# Mutating a minibinder against dynein light chain

The target is a eukaryotic dynein light chain: MSDAKVESPAAANAPANGTKPVERKVVVKSVDMSDEMRTDAIKIITDAFDANTIEKDIAANIKRECDRKFGATWHVIVGRNFGSYVTHETKHFLFLYVDQTAVMIFKSG

The starting design is a 65-residue minibinder: SREELAKKREKEAKEALIENGISEKEAEAISKKAAKELLENDGEAIETVKLKNGKMGAIVFVLDN

Folding the sequences together gives this model.
């Protein structure tokens, strides 16, 4: 039976809170990049969250994959509390949340 | 407090904008707008400005709730 058919009770047939397959809520807040690059970048970002738990490691993973796929040089901030001013190349900026963690990526230099 | 943090970030953003060639008057306006957004928009602010070198400046403030 498809889990999509169970309303509030998807929880009744699904694992309890701590046993559901991991799902991540991605909310894009600001974008200056092509639709194709955005899609690819979101995949890189979500894969980095799947593979790492520490924000520093997530950021490093995202930076390396972006440099590899889109060309150097990318910079990445992952965190819940920061202030920043950055300079970026046009069409190479993305700011989003994965759940409650902010992710900012941009190309500069 | 959030107000104290917003003032600190406003000052830091203004200084950074001036260092990147934005006039003091424009830098003040942008940084004040970002600080206001931070207090009004659930702890986040995003402001962008076109720089004279053809690149973009972006101010991003994030507060944990």
């Amino acid at each position: 039976m498809s889990d999509a058919k169970v309303e509030s009770p998807a929880a009744a047939n699904a694992p309890a809170n701590g046993t559901k397959p991991v799902e991540r809520k991605v909310v894009v807040k600001s974008v200056d990049m092509s639709d194709e690059m955005r899609t690819d970048a979101i995949k890189i970002i979500t894969d980095a969250f799947d593979a790492n738990t520490i924000e520093k490691d997530i950021a490093a993973n995202i930076k390396r994959e972006c440099d590899r796929k889109f060309g150097a040089t990318w910079h990445v901030i992952v965190g819940r509390n920061f202030g920043s001013y950055v300079t970026h190349e046009t069409k190479h900026f993305l700011f989003l949340y994965v759940d409650q963690t902010a992710v900012m990526i941009f190309k500069s230099g | 407090s959030r107000e104290e943090l917003a003032k600190k970030r406003e000052k830091e953003a203004k200084e950074a904008l001036i260092e990147n060639g934005i006039s003091e008057k424009e830098a003040e306006a942008i940084s004040k707008k970002a600080a206001k957004e931070l207090l009004e928009n659930d702890g986040e602010a995003i402001e962008t400005v076109k720089l004279k070198n053809g690149k973009m400046g972006a101010i991003v403030f994030v507060l944990d709730n």

The site centres on a target strand running from Phe82 to His88. The binder's second strand pairs with it through backbone hydrogen bonds, setting side chains against target Phe82, Phe93, Phe95 and Met104. The binder's first helix covers target Tyr85, and its first strand reaches target Lys29.

All structures here are predicted, and every effect comes from comparing computed interfaces, not from measurement. Each candidate is made from the incumbent, the best design so far, and judged against it.

## I46V+K55V+F61L+L63A

In the binder's strands, Ile46 rests on target Ser30 and Phe95, Lys55 on Thr87, and Phe61 on Gly83; loop residue Leu63 grazes target Arg80 and Asn81. Together, the mutations are expected to raise affinity, and this candidate becomes the incumbent. Val46 keeps the same partners while the other new residues touch only lightly, so the contacts leave the gain unexplained.

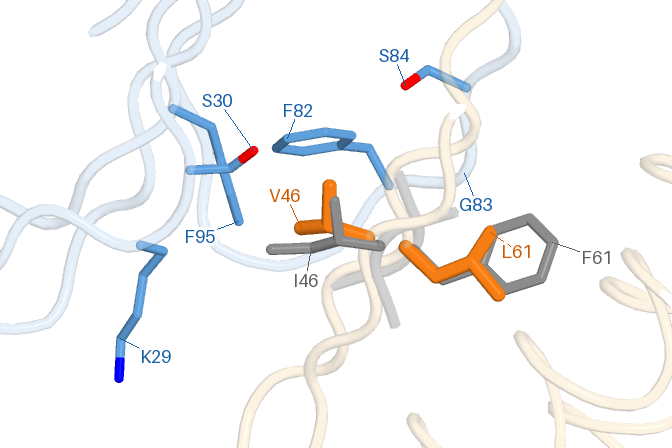
I46V and F61L near target Ser30, Gly83 and Phe95, with old side chains gray, new ones orange and target residues blue. The close-ups each come from a single predicted structure, whose polar contacts are dashed; the description keeps to bonds found in a majority of the models.

## R9W+L51T+A58L

Binder helix residue Arg9 meets target Gly83, while strand residues Leu51 and Ala58 meet target Thr87 and Phe93, respectively. The combination is worth a look, because it is predicted to impair binding severely. No reliable bound arrangement emerges, so crowding by the larger side chains is only a guess.

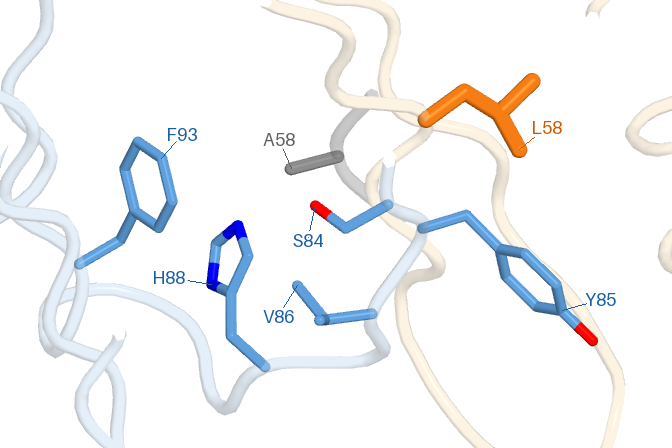
A58L beside target Val86, His88 and Phe93.

## E44Q

Glu44, on the binder's first strand, forms a salt bridge with target Lys29 and touches Tyr97. The variant's modelled grip is about as tight as before, and the incumbent stays. Gln44 hydrogen-bonds to Lys29, which probably compensates for the lost charge pair.

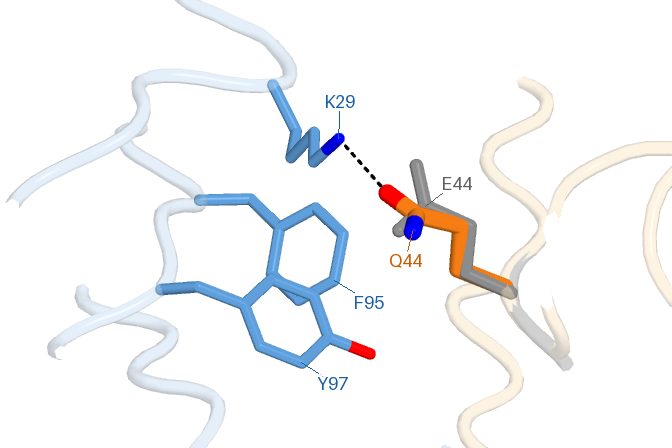
E44Q with target Lys29, Phe95 and Tyr97.

## N20D+V55K+L61F

Binder helix residue Asn20 lies against target Tyr85; the lightly engaged Val55 and Leu61 revert to their starting identities. These mutations are expected to raise affinity and are carried forward. Asp20 hydrogen-bonds to target Tyr85 and Thr87, and Lys55 regains Thr87. A carboxylate suits those hydroxyl groups, though its contribution is not isolated.

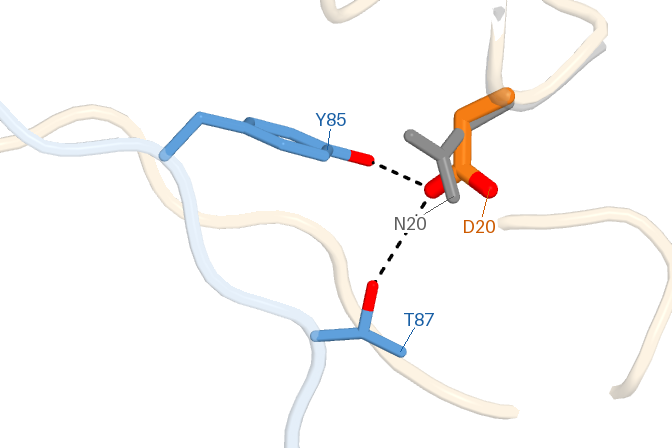
N20D with target Tyr85 and Thr87.

## D20E+V46A+M56Q+F61L

Binder Asp20 holds those hydroxyls, Val46 contacts target Ser30 and Phe95, second-strand Met56 lies against target His88 and Thr90, and Phe61 skims the target strand. This set merits attention because it greatly weakens predicted binding. Glu20 loses the hydrogen bonds and Ala46 loses Ser30, either of which may matter. Gln56 keeps its predecessor's contacts, and Leu61 reaches target Tyr85.

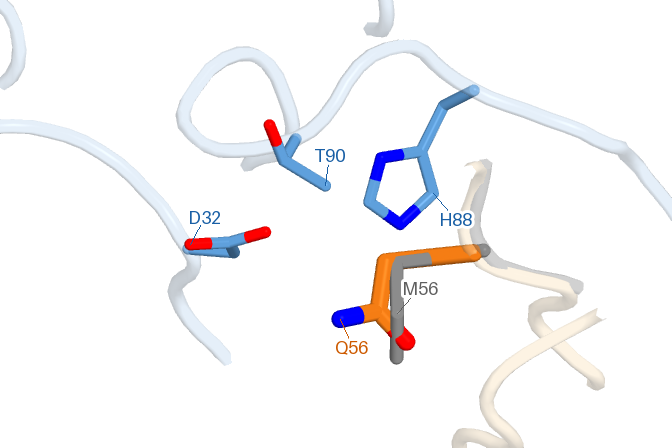
M56Q near target Asp32, His88 and Thr90.

## G57P

Gly57, in the binder's pairing strand, only brushes target Tyr85, Val86 and Thr87. G57P is expected to lower affinity sharply. Proline contacts Tyr85, but binder Asp20 loses its hydrogen bond to Thr87, and Leu51 its contact there. The rigid ring probably distorts the strand or displaces its neighbours.

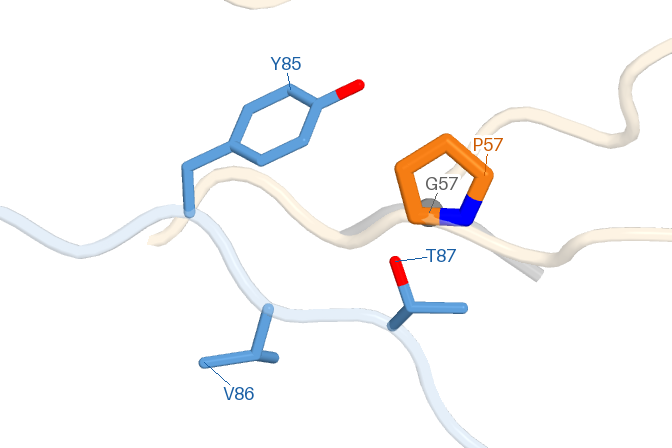
G57P facing target Tyr85, Val86 and Thr87.

## G57Y

The same lightly touching glycine now receives an aromatic ring. G57Y is instructive because it badly impairs modelled binding. Tyr57 leans on target Tyr85, which loses its contact with binder Leu17 and its hydrogen bond to Asp20. Bulk here seems to compete with the binder's own helix.

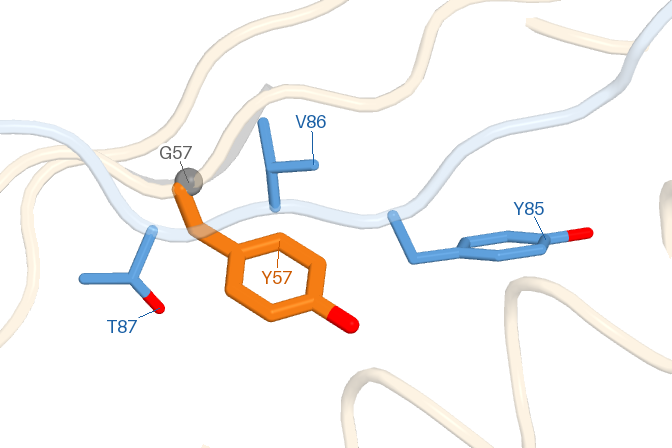
G57Y facing target Tyr85, Val86 and Thr87.

## A63I

Binder loop residue Ala63 sits at the fringe of target Arg80 and Asn81. The variant's predicted grip is essentially unchanged, so alanine stays. Isoleucine is just as peripheral, which may explain the tolerance. Elsewhere, binder Arg9 gains hydrogen bonds to target Asn81 and the Phe82 backbone, without evident benefit.

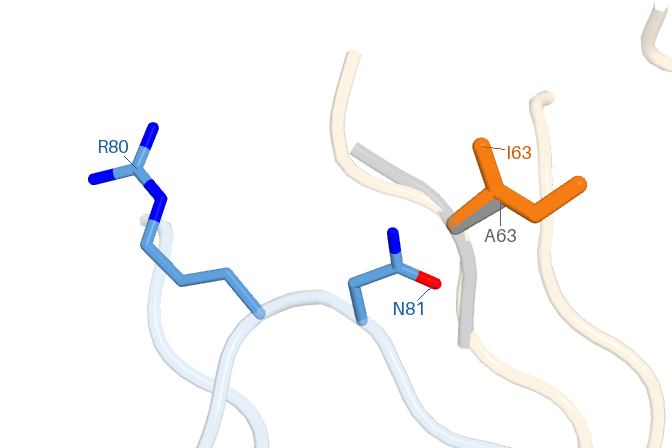
A63I near target Arg80 and Asn81.

## E44Q in the Asp20 background

In this incumbent, binder Glu44 still pairs with target Lys29. E44Q is expected to leave affinity intact and is not adopted. Gln44 hydrogen-bonds to Lys29 and touches target Tyr97, again suggesting that a neutral polar partner suffices.

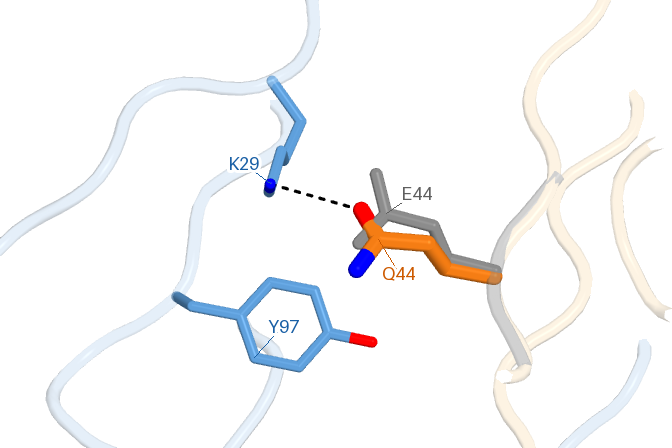
E44Q with target Lys29 and Tyr97.

## G54W+M56L+I59E+D64N

In the binder's loops, Gly54 grazes target Thr90 and Asp64 pairs its backbone with target Arg80. Between them, Met56 pairs with target His88 and Ile59 skims Ser84 and Tyr85. The set is worth examining because it drastically impairs predicted binding. The binder cannot be placed with confidence, so contacts cannot identify a cause.

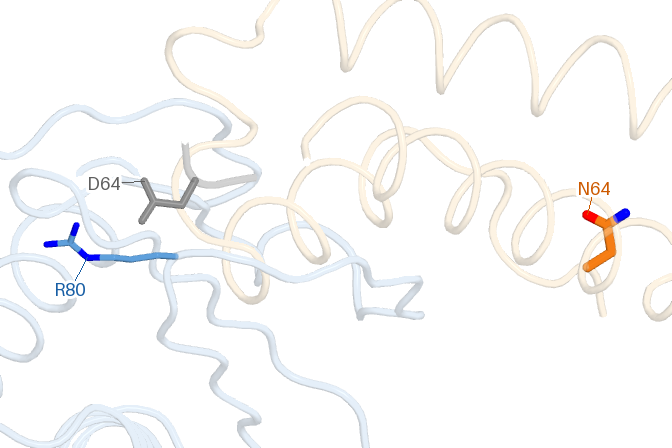
D64N near target Arg80, with the variant laid onto the earlier design's pose.

## R9F+G57A+A63L

Binder Arg9 rests on target Gly83, while Gly57 and Ala63 make only glancing contact. This variant's computed grip is neither clearly tighter nor looser, and the incumbent stands. Phe9 keeps Gly83, Leu63 stays peripheral, and Ala57 meets target Tyr85, although binder Asp20 and Lys55 lose interactions with Thr87. A methyl group apparently fits at position 57.

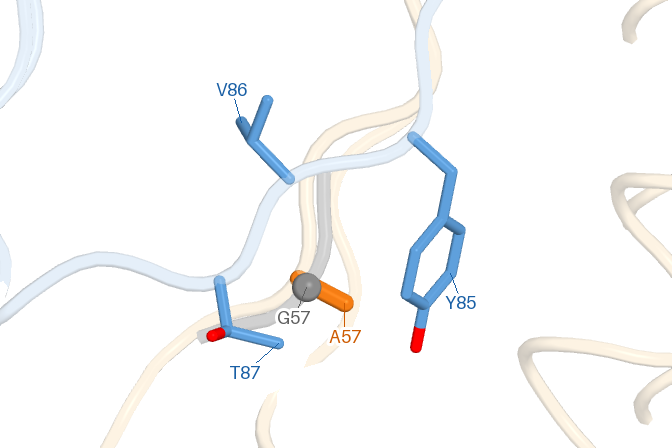
G57A facing target Tyr85, Val86 and Thr87.

## A16G+D20E+E44K+D64S

Binder helix residues Ala16 and Asp20 engage target Tyr85, Glu44 pairs with target Lys29, and Asp64 with target Arg80. The mutations are expected to lower affinity greatly. Gly16 hardly reaches Tyr85, Glu20 loses the hydrogen bonds, and Ser64 preserves the backbone pairing. Lys44 brings positive charge close to Lys29, so repulsion plausibly contributes.

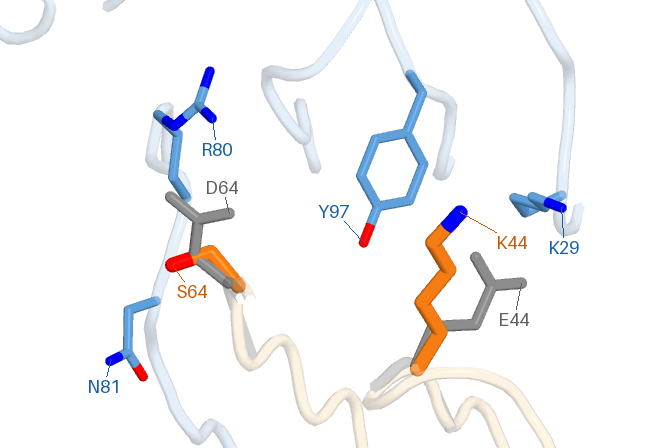
E44K and D64S with target Lys29, Arg80, Asn81 and Tyr97.

## A16G

Here only the methyl group of binder Ala16, which touches target Tyr85, is removed. A16G deserves a look because it improves predicted binding, making this the incumbent. Contact with Tyr85 fades, while binder Arg9 gains hydrogen bonds to target Asn81 and the Phe82 backbone. The helix may settle differently, but A63I produces those bonds without a gain, so they are an incomplete explanation.

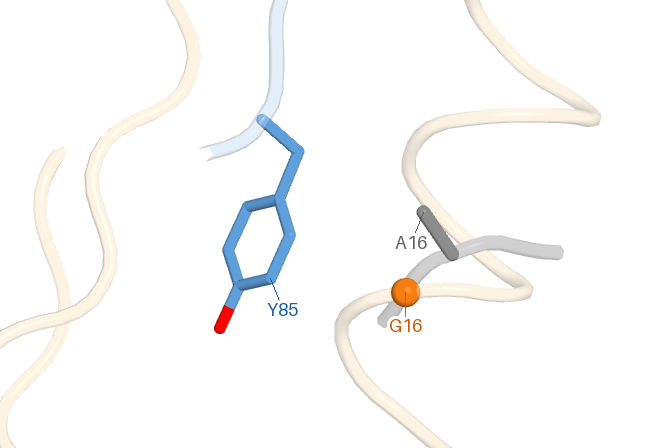
A16G beside target Tyr85.

## R9E+A13S+D64N

Binder Arg9 now bonds to target Asn81 and Phe82, its helix neighbour Ala13 brushes target Tyr85, and Asp64 lies against target Arg80. The variant's modelled grip is far looser. Glu9 loses the arginine's bonds, and Ser13 makes no steady contact. Asn64 adds hydrogen bonds to target Gln100, apparently too little to compensate.

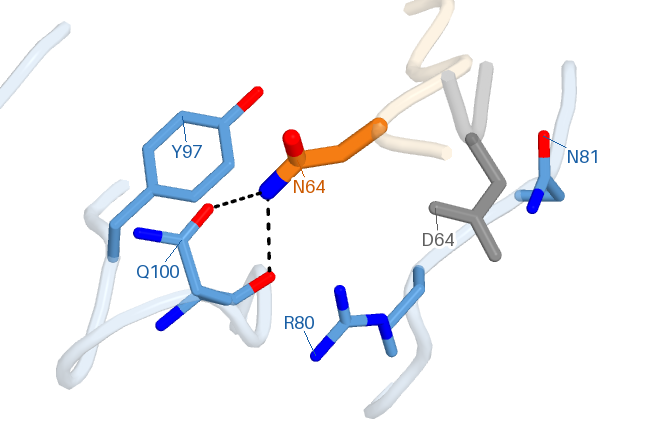
D64N among target Arg80, Asn81, Tyr97 and Gln100.

## R9V+A13G+D64E

The same binder positions change again, starting from the same contacts. This combination is expected to reduce affinity steeply. Glu64 gains a salt bridge to target Arg80, but Val9 disengages, Gly13 remains marginal, and binder Val60 loses contact with target Phe82. Losses along the helix and strand may outweigh the new charge pair.

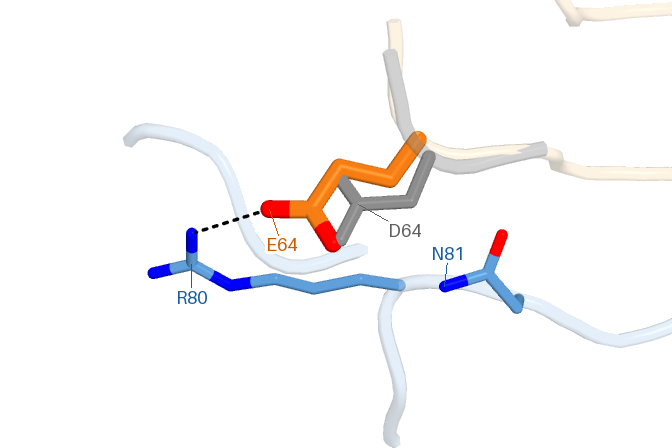
D64E with target Arg80 and Asn81.

## E44R+M56Y+F61W

On the binder's strands, Glu44 pairs with target Lys29, Met56 lies on His88 and Thr90, and Phe61 covers Gly83. The set is informative because it severely weakens computed binding. Tyr56 and Trp61 retain those partners, but Arg44 loses the salt bridge and binder Arg9 releases target Asn81. Charge reversal is again a suspect, though never tested alone.

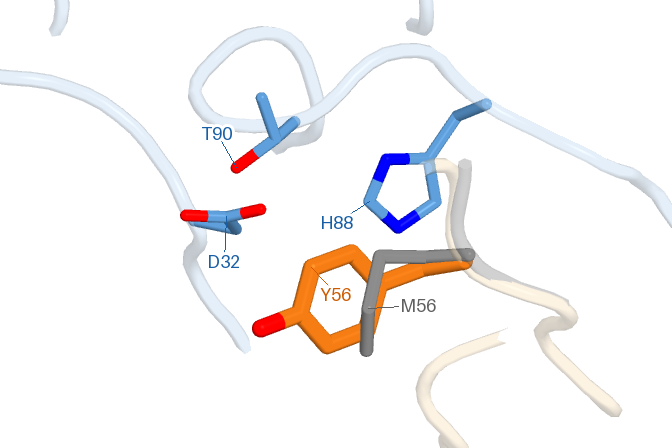
M56Y near target Asp32, His88 and Thr90.

## V62M

Val62, in the binder's pairing strand, nestles among target Arg80, Phe82, Phe95 and Ala102. The variant's predicted grip is much looser. Methionine keeps the backbone pairing but trades Arg80 for target Tyr97, and binder Glu44 sits less snugly against Lys29. This pocket likely prefers a short, branched side chain.

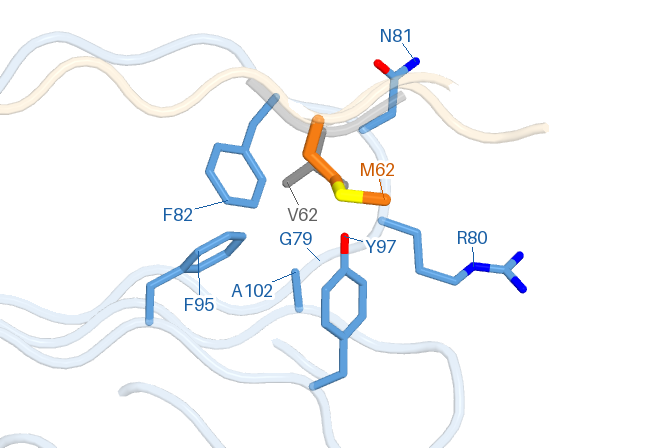
V62M among target Arg80, Phe82, Phe95, Tyr97 and Ala102.

## M56H+A58F+V60L

Along that binder strand, Met56 meets target His88 and Thr90, Ala58 meets Phe93, and Val60 meets Phe82, Phe95 and Met104. These mutations are expected to lower affinity sharply. Those contacts persist and Phe58 adds target Ser30 and Met104, but binder Val62 loses Phe95. The extra bulk probably overfills the groove.

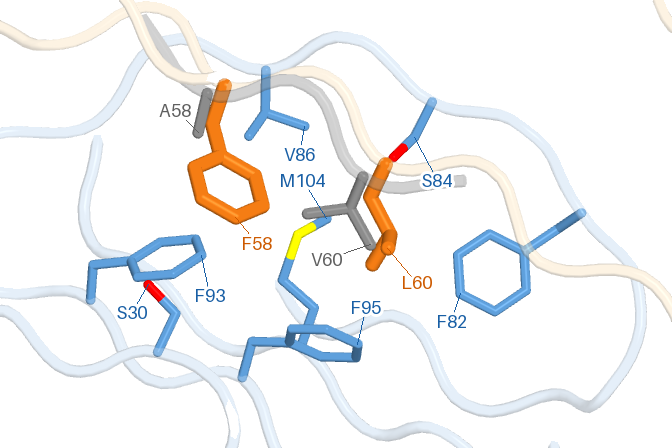
V60L and A58F among target Ser30, Phe82, Phe93, Phe95 and Met104.

## The resulting design and what the target wants

The best design carries A16G+N20D+I46V+L63A and is predicted to bind far better than the start: SREELAKKREKEAKEGLIEDGISEKEAEAISKKAAKELLENDGEAVETVKLKNGKMGAIVFVADN

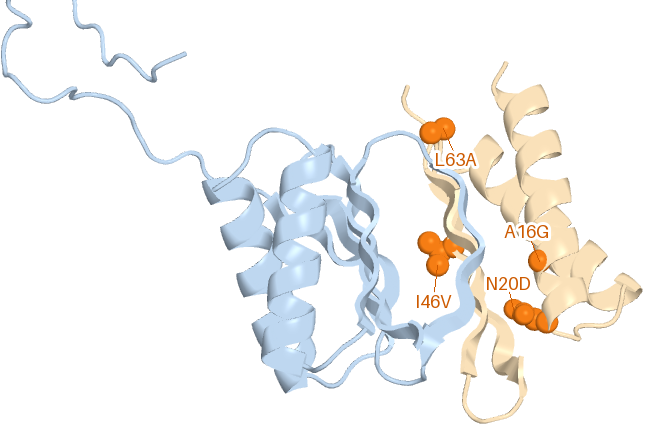
The final complex, with the target pale blue, the binder pale orange and side chains that differ from the start as orange spheres.

The predictions favor a binder that pairs its backbone with the target at positions 54, 56, 58, 60, 62 and 64. Compact hydrophobic residues, Ala58, Val60 and Val62, suit the target's aromatic groove. Every candidate enlarging them fares much worse, although only V62M is tested alone. Binder position 57 favors glycine or perhaps alanine, and disfavors proline and tyrosine. Met56 covers target His88 and Thr90, with its replacements tested only in combinations.

On the binder's helix, the favored arrangement around target Tyr85 is Gly16, hydrophobic Leu17 and Asp20, whose hydrogen bonds the longer glutamate does not reproduce. Arg9 reaches target Asn81 and Phe82, though phenylalanine is tolerated there in one combination.

Opposite target Lys29, the predictions favor glutamate or glutamine at binder position 44 and suggest avoiding positive charge. Binder position 63 accepts several aliphatic sizes, but added bulk there brings no predicted gain.